Side-chain changes in a nanobody against a Eubacteriales transcriptional regulator

The target is Transcriptional regulatory protein, C terminal, from Eubacteriales.

Target sequence: MNPIINRKQDILYKDLAVDLTAHRVSRAGHELLLTPREFALLAVLVTHCDTALSRSQLLEAAWGYAFIGESRTVDVHINRLRRKLGLQNDIQTVYKVGYRLNSAN

Starting nanobody, numbered sequentially like the target: QGQLVESGGGLVQPGGSLRLSCADAGDFFLNSIMAWYRQAPGKERELVARIVVVGFANYADFVKGRFTISRDNAKSTLYLQMNSLKPEDTAMYYCARSRITAPGTYYWGQGTRVTVSA

Predicted starting complex, target first:
């Protein structure tokens, strides 16, 4: 791997680097393993920091119109992201709205 | 506002190819699902393809693998590569932006004309 080649689509969230091209997330150079849908959900959250998103908004943005699932699918994936990425205190459940990723500041 | 600008349309023979581009000058590209729609004379506007920010794409059944939607998030530009064009693909092609925080609200470009004829 060539560390000089900058990742054009990297989004930085605290100590996480989210590579939209490779569909990878890393912390301190170590890849954290996500399924494609877990990664898609993370990508939606990091591009909408501090914005509460409803379950239907998250389904559309991360799953697309081709997937019309139960809102419980979002809840399961949020919990997996919280656990796998240590974001329990960062991904906030917003009562009667949905979920919000809080910015570092 | 007219912040979506399509280009790349034109006249092409059956079996030919065109690459449509849509430049988004606004600040919402990374917050948006992007899409191409088309409207043939006398018909309703119909979805051609959609792409979410991470690059997952969905296509209308009539595309049948002939078109590829892509997005360059660094340049805020949406593309549609159209191959094996048929006369039935003749239409105005529109770039559309749908912000996930405002569902059901679409912002449309002015369109670019594609004509497929001998």
């Amino acid at each position: 791997m060539n560390p000089i080649i900058n990742r054009k689509q990297d989004i930085l969230y605290k100590d996480l680097a989210v590579d939209l091209t490779a569909h990878r997330v890393s912390r301190a150079g170590h890849e954290l393993l996500l399924t494609p849908r877990e990664f898609a959900l993370l990508a939606v959250l990091v591009t909408h920091c501090d914005t509460a998103l409803s379950r239907s908004q998250l389904l559309e943005a991360a799953w697309g119109y081709a997937f019309i699932g139960e809102s419980r699918t979002v809840d399961v994936h949020i919990n997996r992201l919280r656990r796998k990425l240590g974001l329990q205190n960062d991904i906030q459940t917003v009562y009667k709205v949905g979920y919000r990723l809080n910015s570092a500041n | 506002q007219g912040q979506l600008v399509e280009s790349g349309g034109g006249l092409v023979q059956p079996g030919g190819s065109l690459r449509l581009s849509c430049a988004d000058a606004g600040d919402f590209f990374l917050n948006s699902i992007m899409a191409w729609y088309r409207q043939a004379p006398g018909k309703e506007r119909e979805l051609v393809a959609r792409i979410v920010v991470v690059g997952f794409a969905n296509y209308a059944d009539f595309v049948k693998g002939r078109f590829t939607i892509s997005r360059d998030n660094a340049k805020s530009t949406l593309y549609l590569q159209m191959n094996s064009l048929k006369p039935e693909d003749t239409a105005m092609y529109y770039c559309a932006r749908s912000r996930i925080t405002a569902p059901g609200t679409y912002y449309w470009g002015q369109g670019t004309r594609v004509t497929v004829s001998a």

All structures and binding effects described here are predictions, and nothing has been measured.

1. V52L enlarges the binder's Val52, a CDR2 residue that rests on Ala61 in a target helix. Under this mutation, interaction with the target is predicted to be less favoured than in the starting design. No reliable bound structure emerges, so contacts cannot explain the loss, though leucine may be too long.

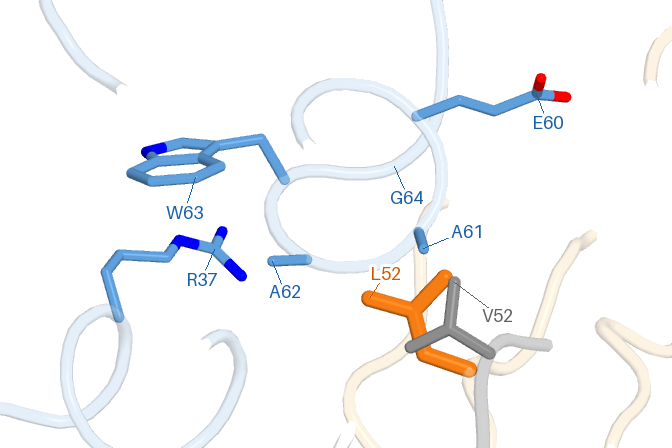
V52L near target Glu60, Ala61 and Trp63, with the old side chain gray, the new one orange and target residues blue. The close-ups each come from a single predicted structure, whose polar contacts are dashed; the text counts only contacts that most of the models share.

2. I100Y replaces CDR3's Ile100, which nestles against target His48, Leu53 and Ala61 and makes a backbone hydrogen bond to Gln57. The mutant is predicted to engage the target far less strongly than the running best. Its placement is uncertain, but a bulky ring with a polar tip may fit this largely nonpolar patch badly.

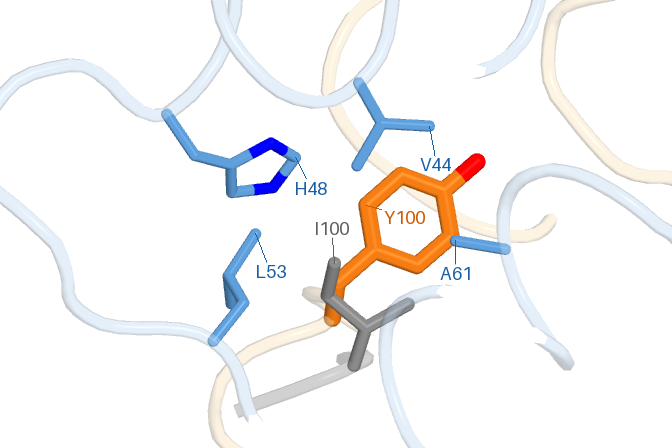
I100Y with target Val44, His48, Leu53 and Ala61.

3. I100F puts phenylalanine where the same isoleucine meets target His48, Leu53 and Ala61. Computed binding comes out weaker than for the running best. Again there is no dependable pose. The milder loss suggests that tyrosine's hydroxyl adds to a cost already imposed by the ring.

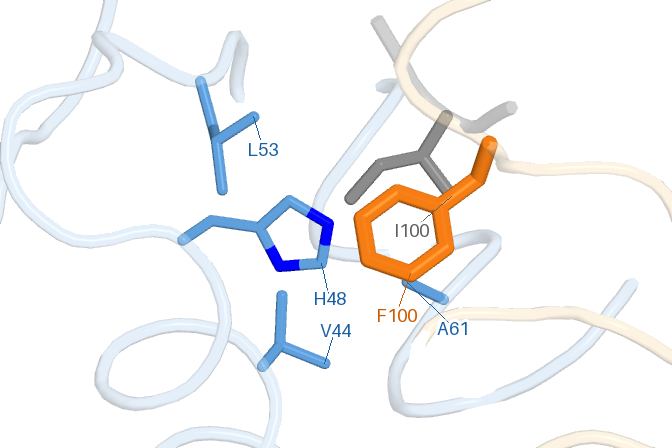
I100F with target Val44, His48, Leu53 and Ala61.

4. S98R changes a CDR3 serine that has no lasting contact with the target. In this mutant, predicted recognition is better, and it becomes the running best. Arg98 forms a salt bridge with Glu60 on a target helix, probably supplying both the reach and the positive charge that serine lacks.

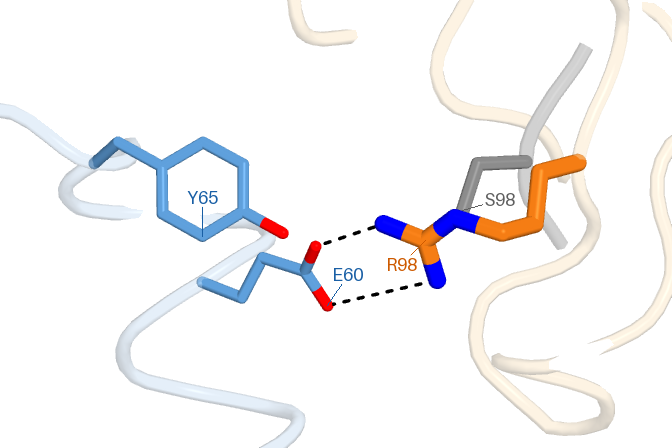
S98R beside target Glu60 and Tyr65.

5. N31V replaces CDR1's Asn31, which hydrogen-bonds to the backbone of target Thr47. The modelled effect is reduced engagement relative to the running best. Valine still touches Thr47, but its side chain cannot hydrogen-bond, which likely accounts for the drop.

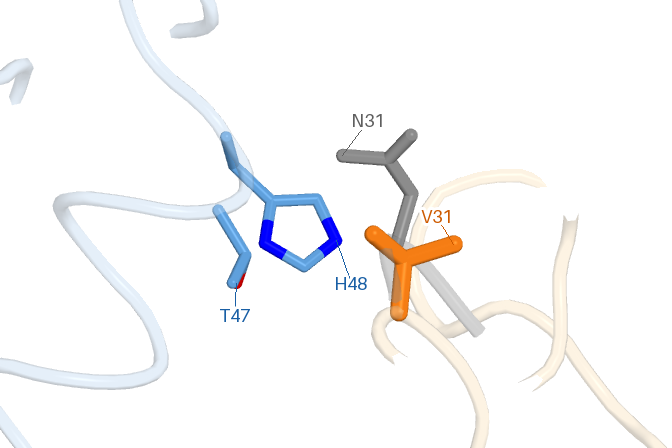
N31V beside target Thr47 and His48.

6. L30N puts asparagine in place of CDR1's Leu30, which leans on Leu20 in a target loop. Under this mutation, interaction is expected to be strongly disfavoured relative to the running best. The bound arrangement is unresolved; plausibly, a polar amide cannot sustain the hydrophobic contact between two leucines.

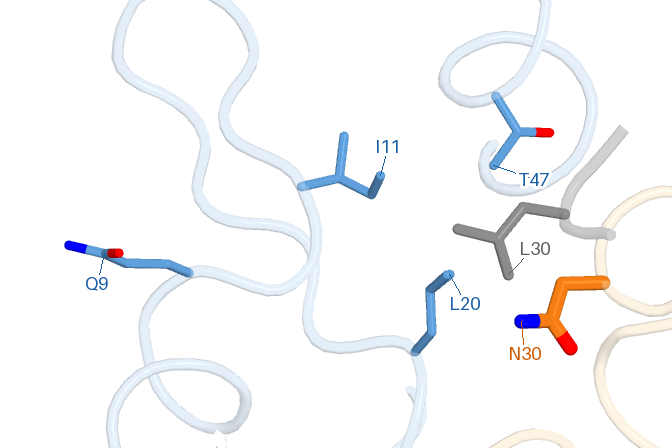
L30N with target Gln9, Ile11, Leu20 and Thr47.

7. I33F introduces a ring at CDR1's Ile33, which lies against target Glu60. This mutant is modelled to engage less strongly than the running best. Phe33 touches target Glu60 and Ala61, but binder Ile100 loses its backbone hydrogen bond to target Gln57. The added bulk may nudge CDR3 out of position.

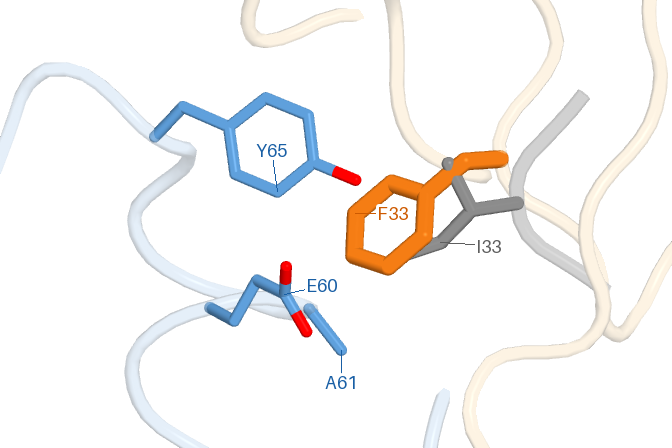
I33F near target Glu60, Ala61 and Tyr65.

8. V54Q alters CDR2's Val54, which sits on the target's helical Phe39 and Ala40 while its backbone hydrogen-bonds to His23. Predicted binding comes out much weaker than for the running best. With no trustworthy pose the cause is uncertain, but glutamine may be too long and polar for this hydrophobic surface.

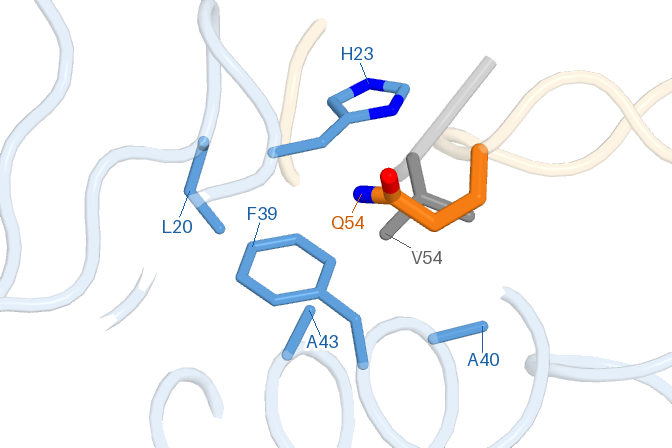
V54Q with target His23, Phe39, Ala40 and Ala43.

9. V52T swaps a methyl for a hydroxyl on the CDR2 valine touching target Ala61. In this mutant, computed recognition is poorer than in the running best. Thr52 keeps that contact, but binder Val54 loses its hydrogen bond to target His23, and binder Phe56 moves from target Ala40 to Ala62 and Trp63. Together with V52L, this suggests that both size and polarity matter here.

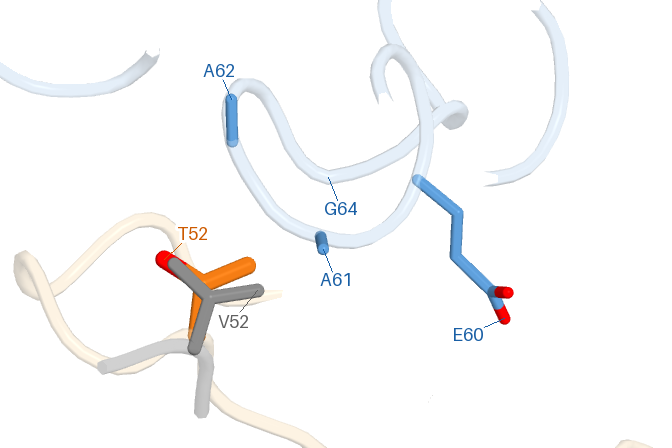
V52T near target Glu60, Ala61, Ala62 and Gly64.

10. N31Y places tyrosine where CDR1's asparagine bonds to the backbone of target Thr47. The predicted effect on engagement is a reduction from the running best. Like valine, tyrosine rests against Thr47 without the hydrogen bond, perhaps because its hydroxyl sits too far out.

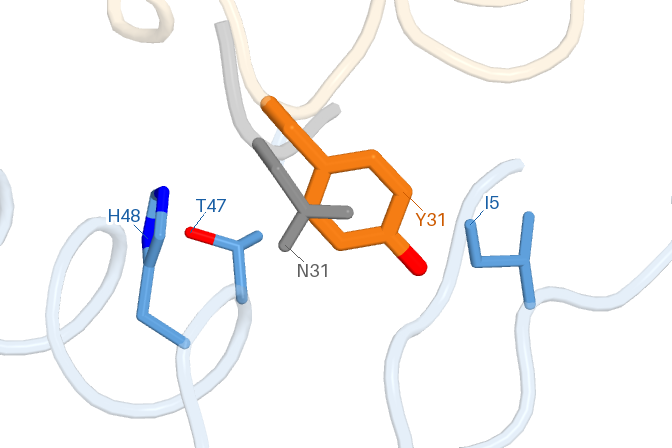
N31Y with target Ile5, Thr47 and His48.

11. F56E makes an acid of CDR2's Phe56, which covers target Pro36, Arg37 and Ala40. Under this mutation, modelled interaction is disfavoured compared with the running best. Glu56 only grazes Arg37, and binder Val54 touches target His23 without hydrogen-bonding to it. A nearby opposite charge apparently cannot replace the ring's broad nonpolar contact.

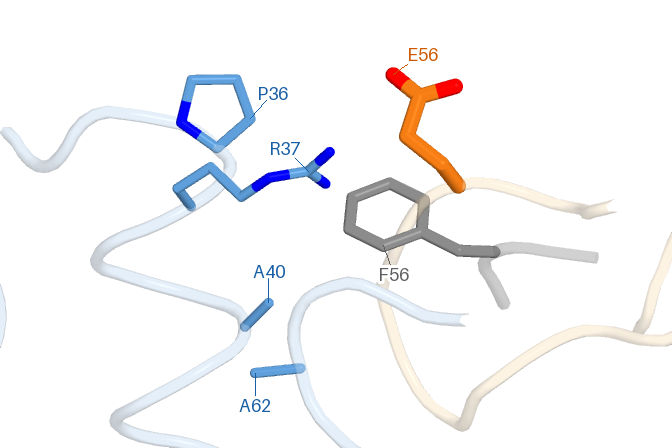
F56E with target Pro36, Arg37 and Ala40.

12. I100H brings histidine to the CDR3 position facing target His48, Leu53 and Ala61. The mutant is expected to engage less strongly than the running best. His100 keeps the backbone bond to target Gln57 and touches His48 and Ala61, but no longer Leu53. As with tyrosine and phenylalanine, a flat ring seems a poor substitute for a branched aliphatic chain.

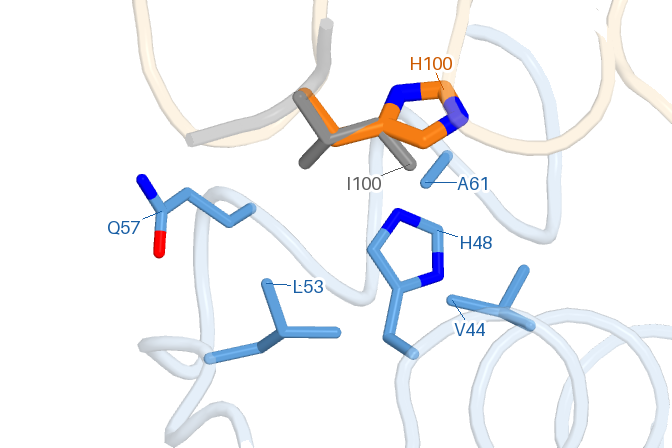
I100H with target His48, Leu53, Gln57 and Ala61.

13. P103G replaces a CDR3 proline that makes no consistent target contact. With glycine, predicted binding comes out stronger than for the running best, so P103G is carried forward alongside S98R. Gly103 makes no regular contact either, while binder Phe56 trades target Arg37 and Ala40 for Trp63. These contacts do not clearly explain the gain; a more flexible CDR3 may settle more comfortably.

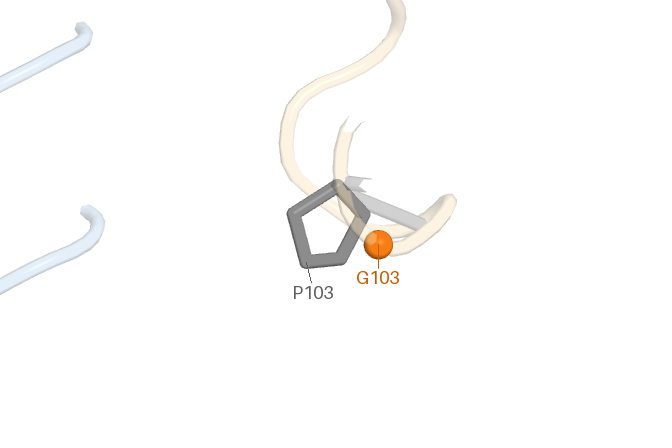
P103G, with no target residue near enough to draw.

14. N31H changes the CDR1 asparagine that bonds to target Thr47's backbone and now also touches His48. In this mutant, predicted recognition is intact, about level with the running best, which stays unchanged. Histidine preserves both contacts. Set beside valine and tyrosine, it suggests that the hydrogen bond is what counts.

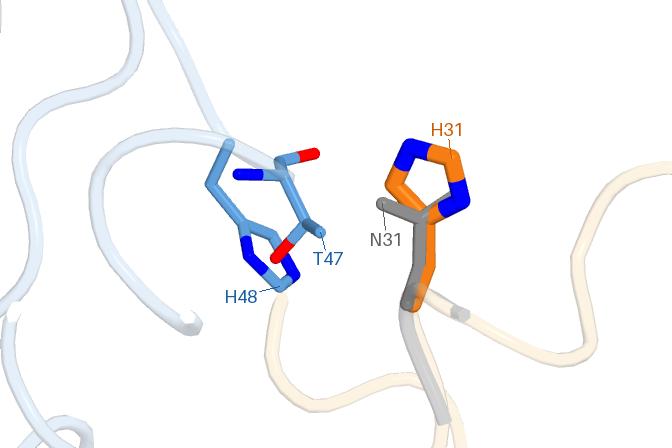
N31H beside target Thr47 and His48.

15. R50Y replaces CDR2's Arg50, which forms a salt bridge with target Glu60 and a hydrogen bond to the Gly64 backbone. The computed effect is reduced engagement relative to the running best. Tyrosine keeps that hydrogen bond and lies against Gly64, so the missing charge pair is the likely cost.

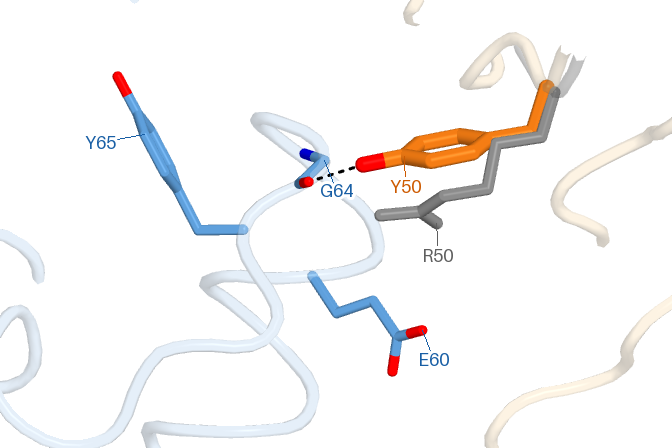
R50Y near target Glu60, Gly64 and Tyr65.

16. V53I adds a carbon to CDR2's Val53, which only brushes target Leu20, Ala43, Val44 and Ala61. Under this mutation, interaction is predicted to be less favoured than in the running best. Ile53 merely skims target Val44, Thr47, His48 and Ala61, while binder Phe56 regains target Ala40. The contacts leave the decline unexplained.

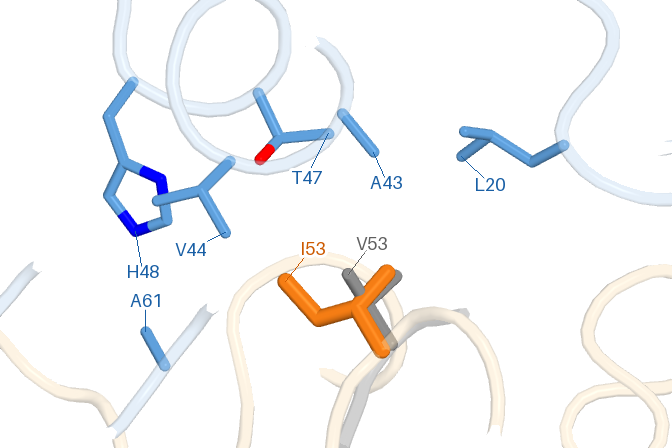
V53I with target Ala43, Val44, Thr47, His48 and Ala61.

17. V53L puts leucine at the same valine, loosely surrounded by target Leu20, Ala43, Val44 and Ala61. The mutant is predicted to engage more strongly than the running best and takes its place. The binder's Leu53 settles against the target's helical Ala43 and Thr47. Leucine branches farther from the backbone than valine or isoleucine, which probably lets it fill a gap that both leave open.

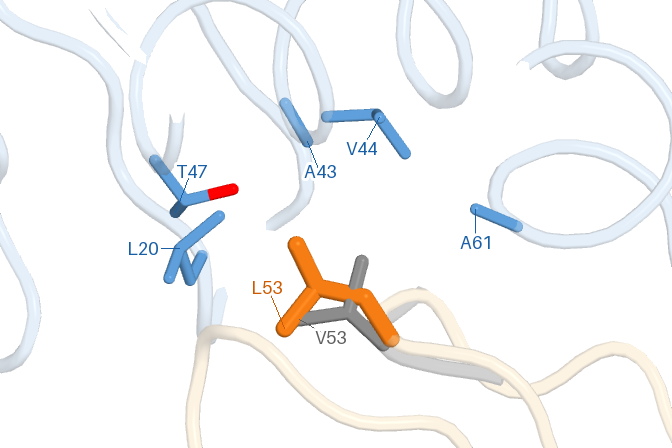
V53L with target Leu20, Ala43, Val44 and Thr47.

18. I100V trims the CDR3 isoleucine that meets target His48, Leu53 and Ala61. Modelled binding comes out about equal to the running best, and isoleucine stays. Valine loses target Leu53 but retains the other contacts, while binder Val54's hydrogen bond to target His23 becomes a simple contact. Reaching target Leu53 thus seems dispensable, pointing to shape or polarity as histidine's problem.

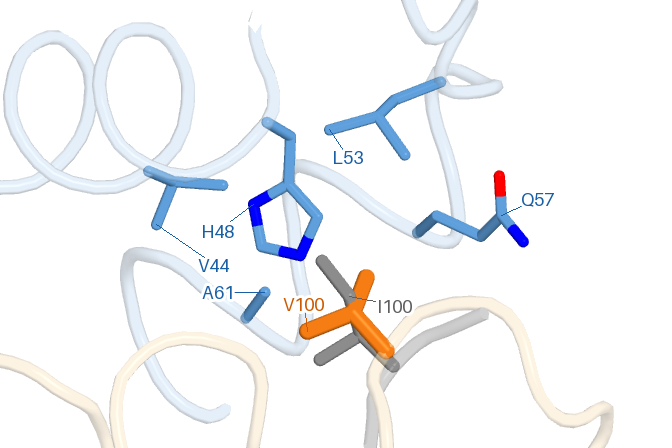
I100V with target His48, Leu53, Gln57 and Ala61.

19. I33V shortens CDR1's Ile33, now in contact with target Glu60 and Ala61. In this mutant, predicted recognition is poorer than in the running best. Val33 loses Ala61, and nearby contacts rearrange. Binder Arg50 gives up its bond to target Gly64 and touches Tyr65, binder Asn58 bonds to that tyrosine's backbone, and binder Phe56 shifts from target Trp63 to Arg37. Since phenylalanine also fares worse, the site appears to need an intermediate size.

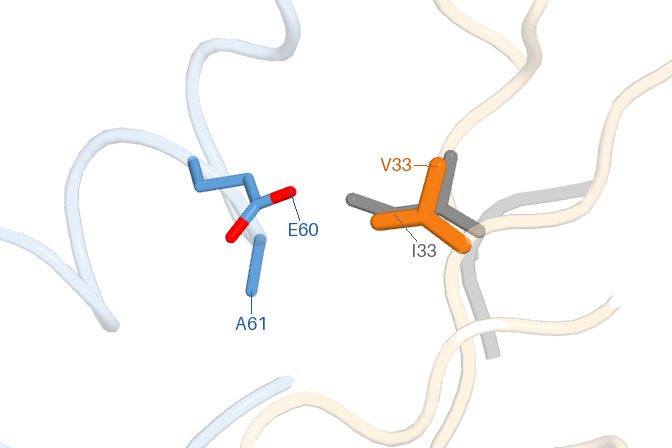
I33V beside target Glu60 and Ala61.

The best design overall combines S98R, P103G and V53L. It is predicted to bind far better than the start, and its interface is modelled with confidence.

Final sequence: QGQLVESGGGLVQPGGSLRLSCADAGDFFLNSIMAWYRQAPGKERELVARIVLVGFANYADFVKGRFTISRDNAKSTLYLQMNSLKPEDTAMYYCARRRITAGGTYYWGQGTRVTVSA

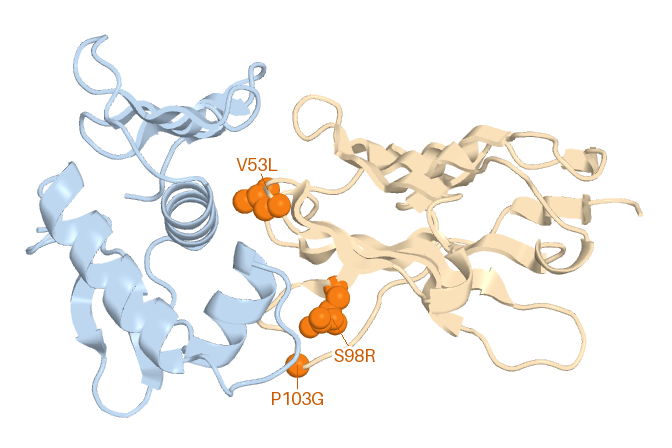
The final complex, with the target pale blue, the binder pale orange and the changes V53L, S98R and P103G as orange spheres.

Against this target, the predictions favour closely fitted hydrophobic side chains. In CDR2, that means Val52 on target Ala61, Leu53 on target Ala43 and Thr47, Val54 on target Phe39 and Ala40, and Phe56 on target Pro36 and Trp63. CDR1 adds Leu30 against target Leu20 and Ile33 against target Glu60 and Ala61. Binder position 100 takes isoleucine or valine against target His48 and Ala61.

They also favour arginines at binder positions 50 and 98 to pair with target Glu60, asparagine or histidine at 31 to bond to target Thr47's backbone, and glycine over proline at 103. They argue against rings at binder positions 33 and 100, polar replacements at 30, 52, 54 and 56, and losing the charge at 50. Even conservative swaps need care, since V52L, V53I and I33V all weaken predicted binding.